Engineer: The target is an HTH hxlR-type domain-containing protein from Nitrosomonadaceae: MDKQDQIYRSLCPVSCALDILGDKWTLLVLRDIIFMRKRYFREFLVSSEKIASNILSDRLKKLEAADIILRRQDPHNERRIIYAVTEKGLDLIPTILELLRWGAKYEVENSKHDELIRQFDLNPQILIAEIRSSLLIGRI

The starting nanobody, numbered sequentially along its chain, is: EVQLVESGGGLVQAGGSLGLSCSASGLIFRDYMMGWYRQAPGKQREFVARINDNGIITYADTVKGRFTISRDNAKNTVYLQMNSLKPEDTAVYYCSSSKDFVDFYWGQGTLVTVSS

Co-folded model of the target and the binder:
């Protein structure tokens, strides 16, 4: 909203969020960074949804431009780029958890996610805090 | 293949203490979040404690201050020290491991009975 390279269709906050997040790949990239703790471009390519490399590159650039993720050199290998989530991006954890819960309730039966959903149902704030803390390595 | 083997369960009097351990194999242990869950008869499995790969610890409110989780990366082992045990702590205790928040591995469980 406050950047010249971001033009919104309206001032509705849901609409503004969808202008950034509203395709079938962007939230899945965030799922992979946040819940699967992927860091490298190659890790994102091995998603079950089989994202193409050009689409992945575009979505990572879009997320970086929106200050949802950042990119930096791996401190243990300066030839590798790692991707990390910002505080703005961490605030999307509940959003992705609610999508997961909704999809598991109505659209697919998959026991793989049962434990995560159960923890979210029982104590969402503990789960959210734990996920946030798991992503803070290297921040200081 | 990932294998988790719990030990240390048994019968203990209320107010007593018991230490559980879980040996892990088939994984790069230092990369995994390790945890303990429990299931009492007729109830859903509930979270007890977790220690992530960065050493950050989370407890369920019902055990906070009484239970202590720790890990030894050199021995591929996670521990649960249980103090001030109550009859309500009676359950099968399960070791868990996960590299992410999606795919969890489970042990066979060890029974803890707290008698009044």

Analyst: Every structure and binding effect here is a computational prediction, not a measurement.

Engineer: Which way, if any, would Arg50Leu + Asn52Tyr in the binder's CDR2 move binding?

Analyst: Downward, in the prediction. Neither this design nor the start settles into a reliable pose, so contacts cannot explain it. The start remains the working design.

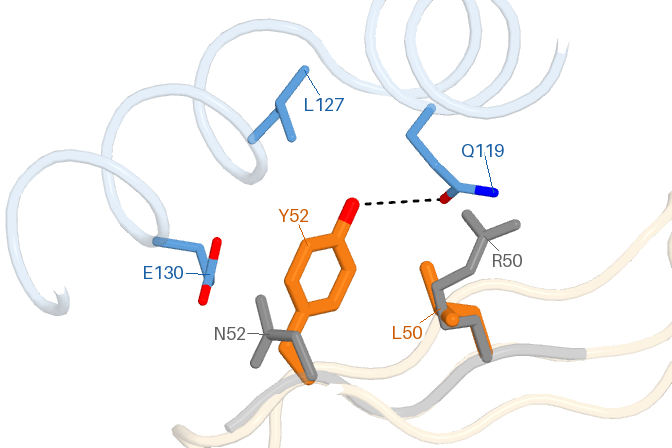
Arg50Leu + Asn52Tyr near target Gln119, Leu127 and Glu130, with the old binder overlaid on the new pose: old side chains gray, new orange, target blue. Throughout, dashed lines are the polar contacts of just the one model drawn; only those that persist from model to model count as bonds in the text.

Engineer: Can Arg50Ala alone be regarded as beneficial?

Analyst: No, it is predicted to be detrimental. The pose stays uncertain, though losing the long, positive side chain evidently costs something by itself.

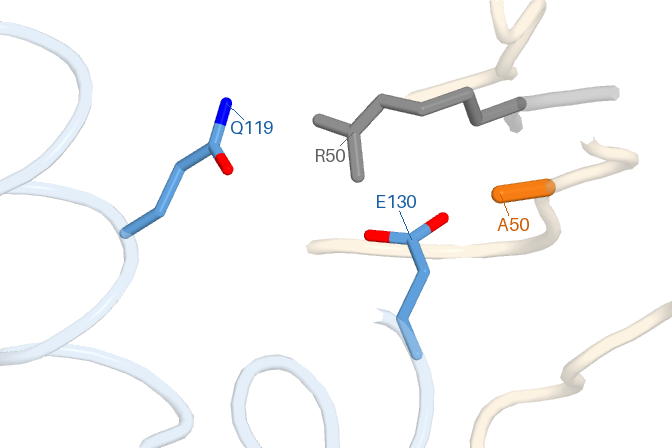
Arg50Ala near target Gln119 and Glu130.

Engineer: Explain what Phe104Ser in CDR3 does.

Analyst: It impairs predicted binding. A small polar group replaces an aromatic ring, with no trustworthy pose to show why that matters.

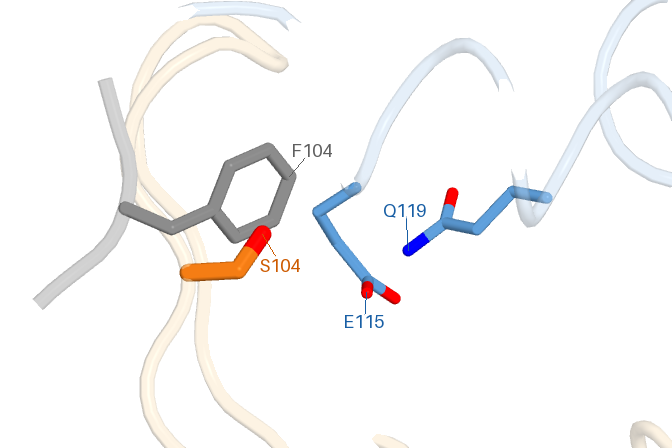
Phe104Ser near target Glu115 and Gln119.

Engineer: I only have budget for improvements. Does Phe104Tyr qualify?

Analyst: It qualifies; predicted binding rises sharply. A credible pose emerges, with Tyr104 against the target's Glu115. Tyrosine keeps the ring that serine lacks and adds a hydroxyl, which may suit that charged neighbour. This becomes the working design.

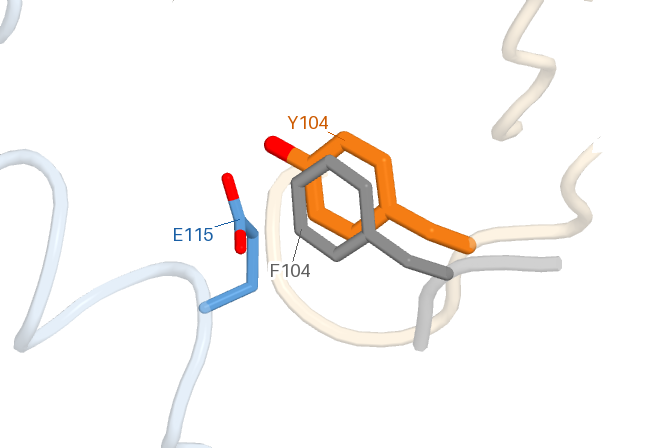
Phe104Tyr beside target Glu115.

Engineer: Categorise Val102Ile in CDR3: affinity-enhancing, reducing or neutral.

Analyst: Affinity-neutral, as modelled. Valine rests against the target's Phe35, Met36, Lys112 and His113, and isoleucine keeps all but Lys112. The extra carbon brings no apparent benefit, so valine stays.

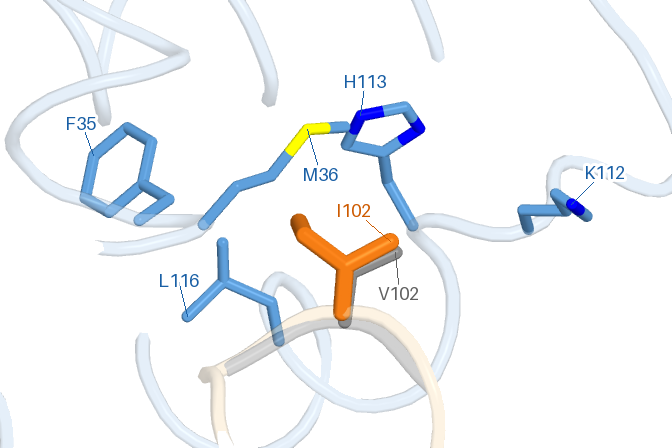
Val102Ile among target Phe35, Met36, Lys112, His113 and Leu116.

Engineer: Classify binding with Ile56Tyr in CDR2 as increased, decreased or unchanged.

Analyst: Increased, by prediction. Isoleucine only grazes the target's Ser133, whereas tyrosine lies against both Glu130 and Ser133, probably because its broad ring covers more of that helix. Binder Tyr37 and Arg50 also gain hydrogen bonds to target Gln119, and binder Asn54 to the Ser133 backbone. Tyr56 is carried forward.

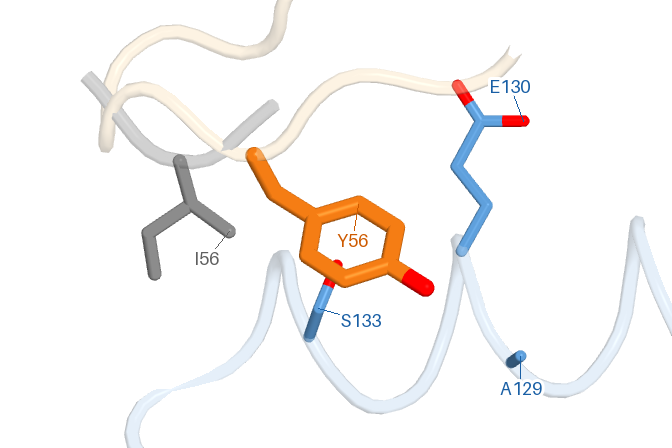
Ile56Tyr beside target Ala129, Glu130 and Ser133.

Engineer: In what direction would Phe101Trp in CDR3 move binding?

Analyst: Predicted binding stays about level. Phenylalanine touches the target's Phe35, Glu130, Ile131 and Ser134. The larger tryptophan reaches Leu116 and Leu127 but gives up Ser134 and a backbone hydrogen bond with Phe35. Contacts come and go elsewhere too, and the trades seem to cancel. The working design keeps Phe101.

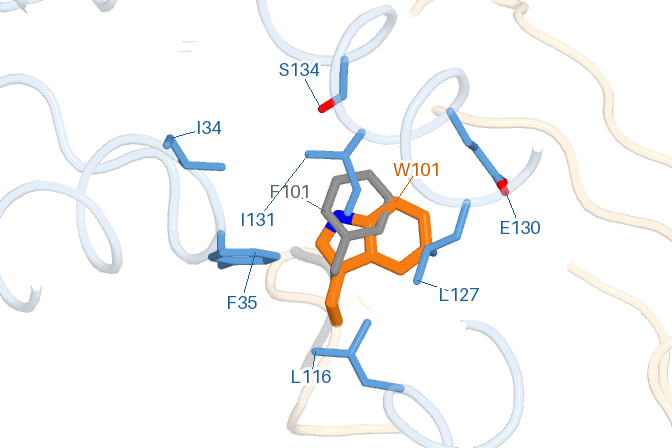
Phe101Trp among target Phe35, Leu116, Leu127, Glu130, Ile131 and Ser134.

Engineer: Is Tyr56Arg + Tyr104Ser beneficial?

Analyst: No, it is computed to be strongly detrimental. The rings that lay against the target's Glu130, Ser133 and Glu115 are gone, and the pose becomes unreliable. Neither change can be blamed alone, although Ser104 also fares poorly in the starting design.

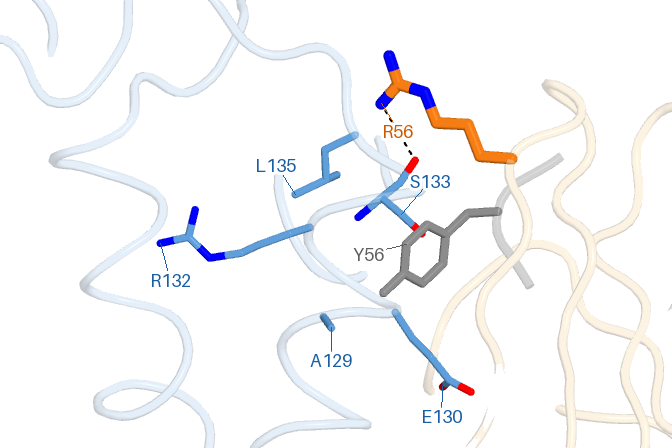
Tyr56Arg near target Ala129, Glu130, Arg132, Ser133 and Leu135.

Engineer: What does Tyr59Ile in CDR2 do?

Analyst: It leaves predicted binding essentially unchanged. Either residue merely brushes the target's Ile126, suggesting a peripheral position. Tyr59 stays.

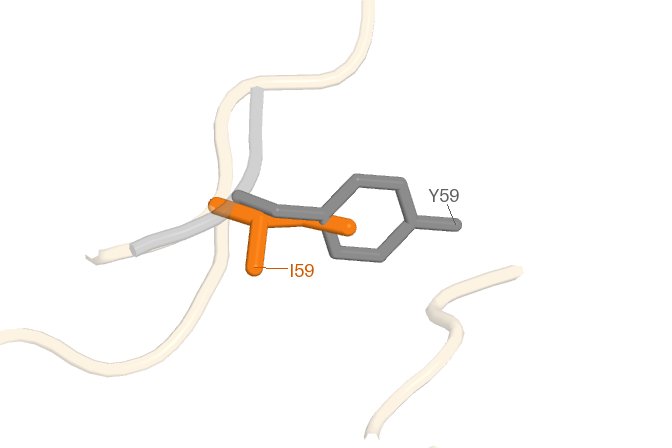
Tyr59Ile, with no target residue close enough to draw.

Engineer: Does Asp31Gly + Asp100Lys, in CDR1 and CDR3, earn a place in my budget?

Analyst: It doesn't; predicted binding falls steeply, leaving no dependable pose. In the working design, Asp31 skims the target's Arg37 and Asp100 sits against its Met36. Removing negative charges and adding a positive one near Arg37 may be unfavourable, but the changes are not separated.

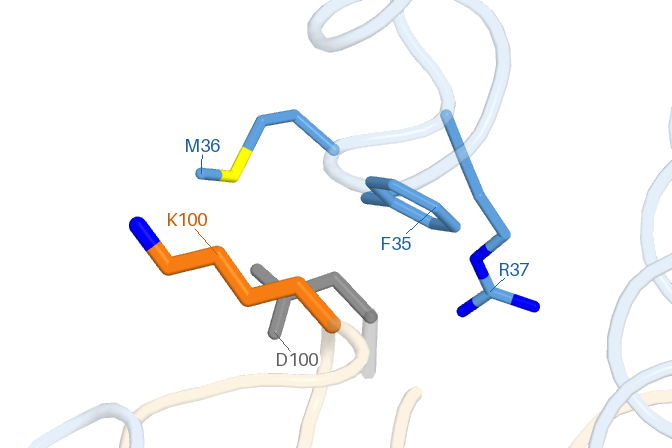
Asp100Lys near target Phe35, Met36 and Arg37.

Engineer: Which affinity category fits Asn52Asp + Lys99Gly?

Analyst: Strongly affinity-reducing in the model, with the pose now uncertain. Binder Asn52 lightly touches the target's Glu130, Ser133 and Ser134, while the Lys99 backbone hydrogen-bonds to target Arg37. Aspartate might repel Glu130, and glycine might loosen CDR3; either could contribute.

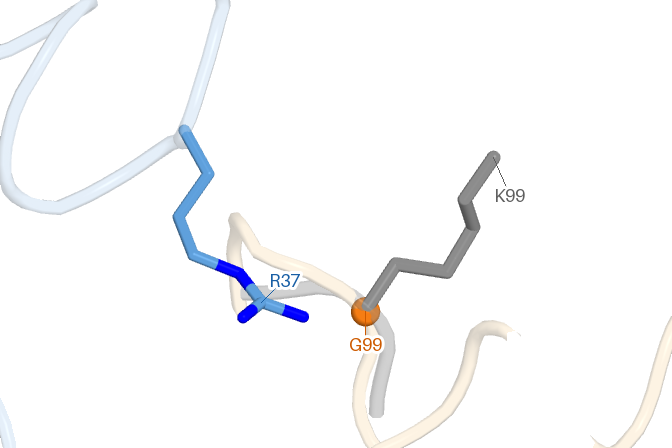
Lys99Gly near target Arg37, with the variant overlaid on the earlier design's pose.

Engineer: Is binding increased, decreased or unchanged with Met33Phe in CDR1?

Analyst: Increased, as computed. Methionine contacts the target's Arg37; phenylalanine adds Ser134, and its flat ring plausibly suits arginine's face. Binder Phe47 now meets target Gln119, Asn52 hydrogen-bonds to target Ser133, and Asp103 forms a salt bridge with target Lys112. Binder Tyr37 and Arg50 lose their bonds to Gln119, and Arg50 its packing against Glu130. Phe33 joins the working design.

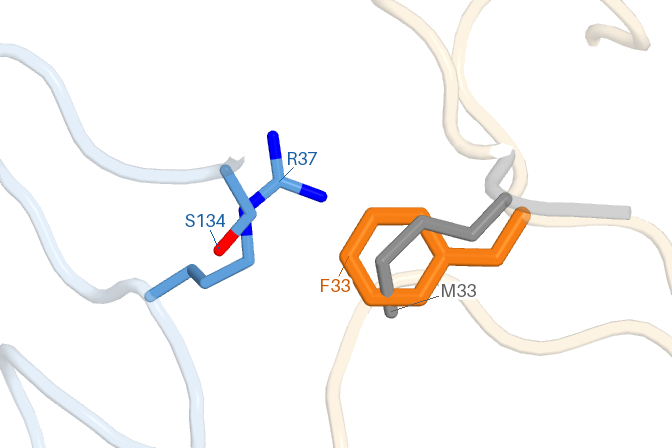
Met33Phe beside target Arg37 and Ser134.

Engineer: Which way would Asn52Leu + Lys99Arg move binding?

Analyst: Upward, the prediction says. Leu52 trades asparagine's hydrogen bond to the target's Ser133 for packing against Glu130 and Ser134, while Arg99 keeps the backbone bond to target Arg37. Binder Asn54 and Thr58 gain hydrogen bonds to Ser133 and Glu130 respectively, though Phe33 leaves Ser134. The credit belongs to the pair, and both are kept.

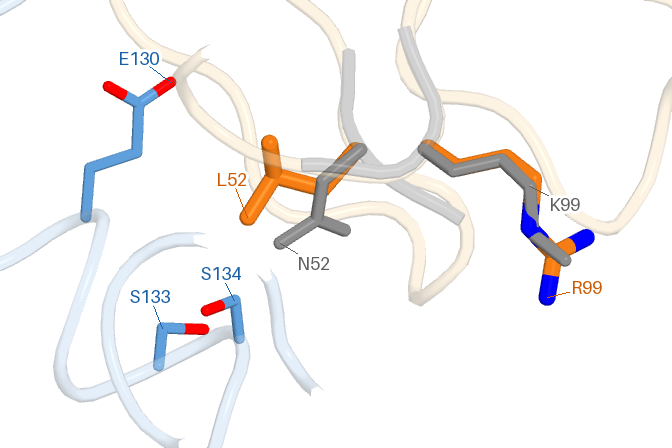
Asn52Leu + Lys99Arg, with target Glu130, Ser133 and Ser134.

Engineer: Can Leu52Ile + Tyr56Asp count as beneficial?

Analyst: No, it is modelled as detrimental. Ile52 preserves leucine's contacts with the target's Glu130 and Ser134. Asp56 hydrogen-bonds to Ser133 but loses the ring's packing and brings negative charge near Glu130. That makes it the likelier cause, though it is not isolated.

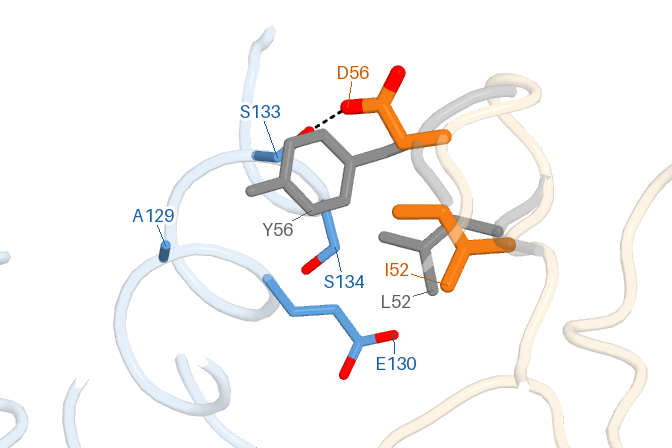
Leu52Ile + Tyr56Asp beside target Ala129, Glu130, Ser133 and Ser134.

Engineer: Explain the effect of Asp31Tyr + Arg99Gly.

Analyst: It severely impairs predicted binding, and no convincing pose remains. Both original residues sit by the target's Arg37, Asp31 marginally and Arg99 through its backbone. Glycine could still make that bond, so flexibility may be the problem, but losing Asp31 could also matter.

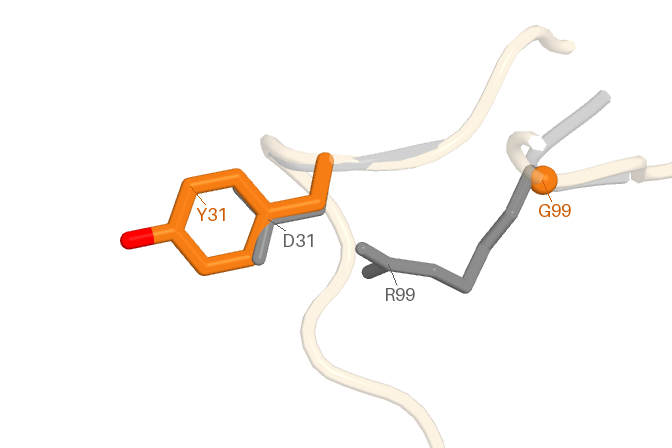
Asp31Tyr + Arg99Gly overlaid on the earlier design's pose, with no target residue close enough to draw.

Engineer: Does Tyr56Val qualify for my budget?

Analyst: It doesn't; predicted binding goes down. Valine hardly reaches the target's Ser133 and misses Glu130, and binder Asn54 loses a hydrogen bond to Ser133. As with the original isoleucine, a branched aliphatic side chain seems too short to replace the ring.

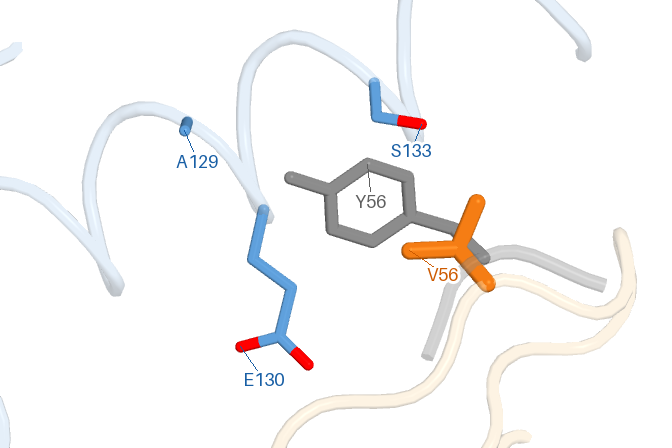
Tyr56Val beside target Ala129, Glu130 and Ser133.

Engineer: Categorise Arg50His by its effect on affinity.

Analyst: Roughly affinity-neutral, by computation. Arginine here hydrogen-bonds to the target's Gln119 and forms a salt bridge with Glu130; histidine instead hydrogen-bonds and packs with Glu130. Binder Tyr56 gains target Ala129, while binder Tyr37 loses its bond to target Glu115. A polar partner for Glu130 may suffice, which would fit alanine's earlier loss. Arg50 stays.

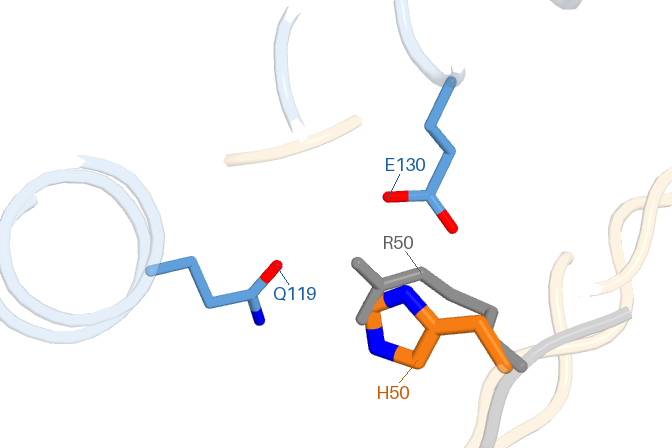
Arg50His near target Gln119 and Glu130.

Engineer: Classify the effect of Asp100Asn + Phe101Trp on binding.

Analyst: Increased, in the prediction. Asn100 keeps the target's Met36 and adds Arg37. Trp101 retains phenylalanine's contacts with Glu130, Ile131 and Ser134 and, this time, the backbone bond with Phe35. It also packs against Phe35 and Leu127 and hydrogen-bonds to Ser134. Binder Phe33 regains Ser134 and Thr58 presses on Glu130, while Leu52 leaves Glu130 and Val102 leaves Phe35. Tryptophan alone was neutral earlier, so it may depend on Asn100 or on the intervening changes. Both are kept.

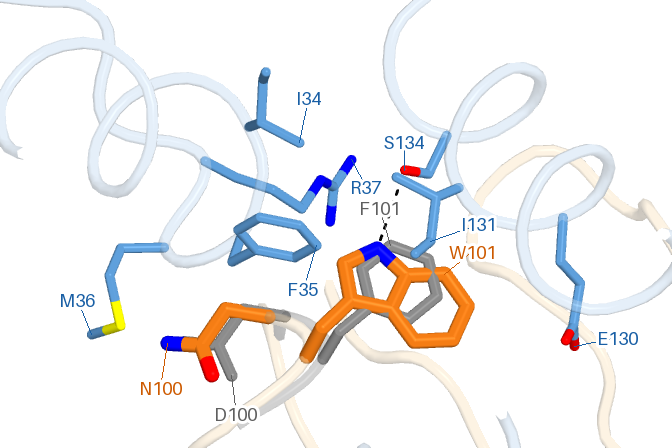
Asp100Asn + Phe101Trp among target Phe35, Met36, Arg37, Glu130, Ile131 and Ser134.

Engineer: Which design is best overall?

Analyst: That one, with a confidently modelled interface and far better predicted binding than the start. It carries Met33Phe + Asn52Leu + Ile56Tyr + Lys99Arg + Asp100Asn + Phe101Trp + Phe104Tyr: EVQLVESGGGLVQAGGSLGLSCSASGLIFRDYFMGWYRQAPGKQREFVARILDNGYITYADTVKGRFTISRDNAKNTVYLQMNSLKPEDTAVYYCSSSRNWVDYYWGQGTLVTVSS

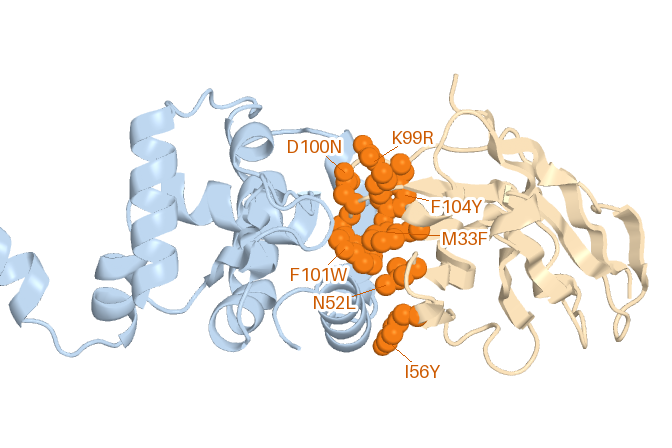
The final complex, with the target pale blue, the binder pale orange and side chains that differ from the start as orange spheres.

Engineer: What does this target want from a binder?

Analyst: The predictions favor aromatic packing bordered by polar contacts. Binder position 101 sets a large ring among the target's Phe35, Leu127 and Ile131, and valine at 102 suffices against Met36. Phe33, Asn100 and the Arg99 backbone surround target Arg37, which forms a salt bridge with binder Asp53; binder Asp103 likewise pairs with target Lys112.

Along the target's helix at Glu130, Ser133 and Ser134, they favor tyrosine at binder position 56, leucine at 52 (introduced with Arg99), and polar partners at 50, 54 and 58. Tyrosine is also preferred at 104, although it is not among the final design's main contacts.

They argue against alanine at 50, serine at 104 and short side chains at 56. Glycine at 99, aspartate at 52, lysine at 100 and replacing Asp31 are suspect too, though each appears only in paired changes.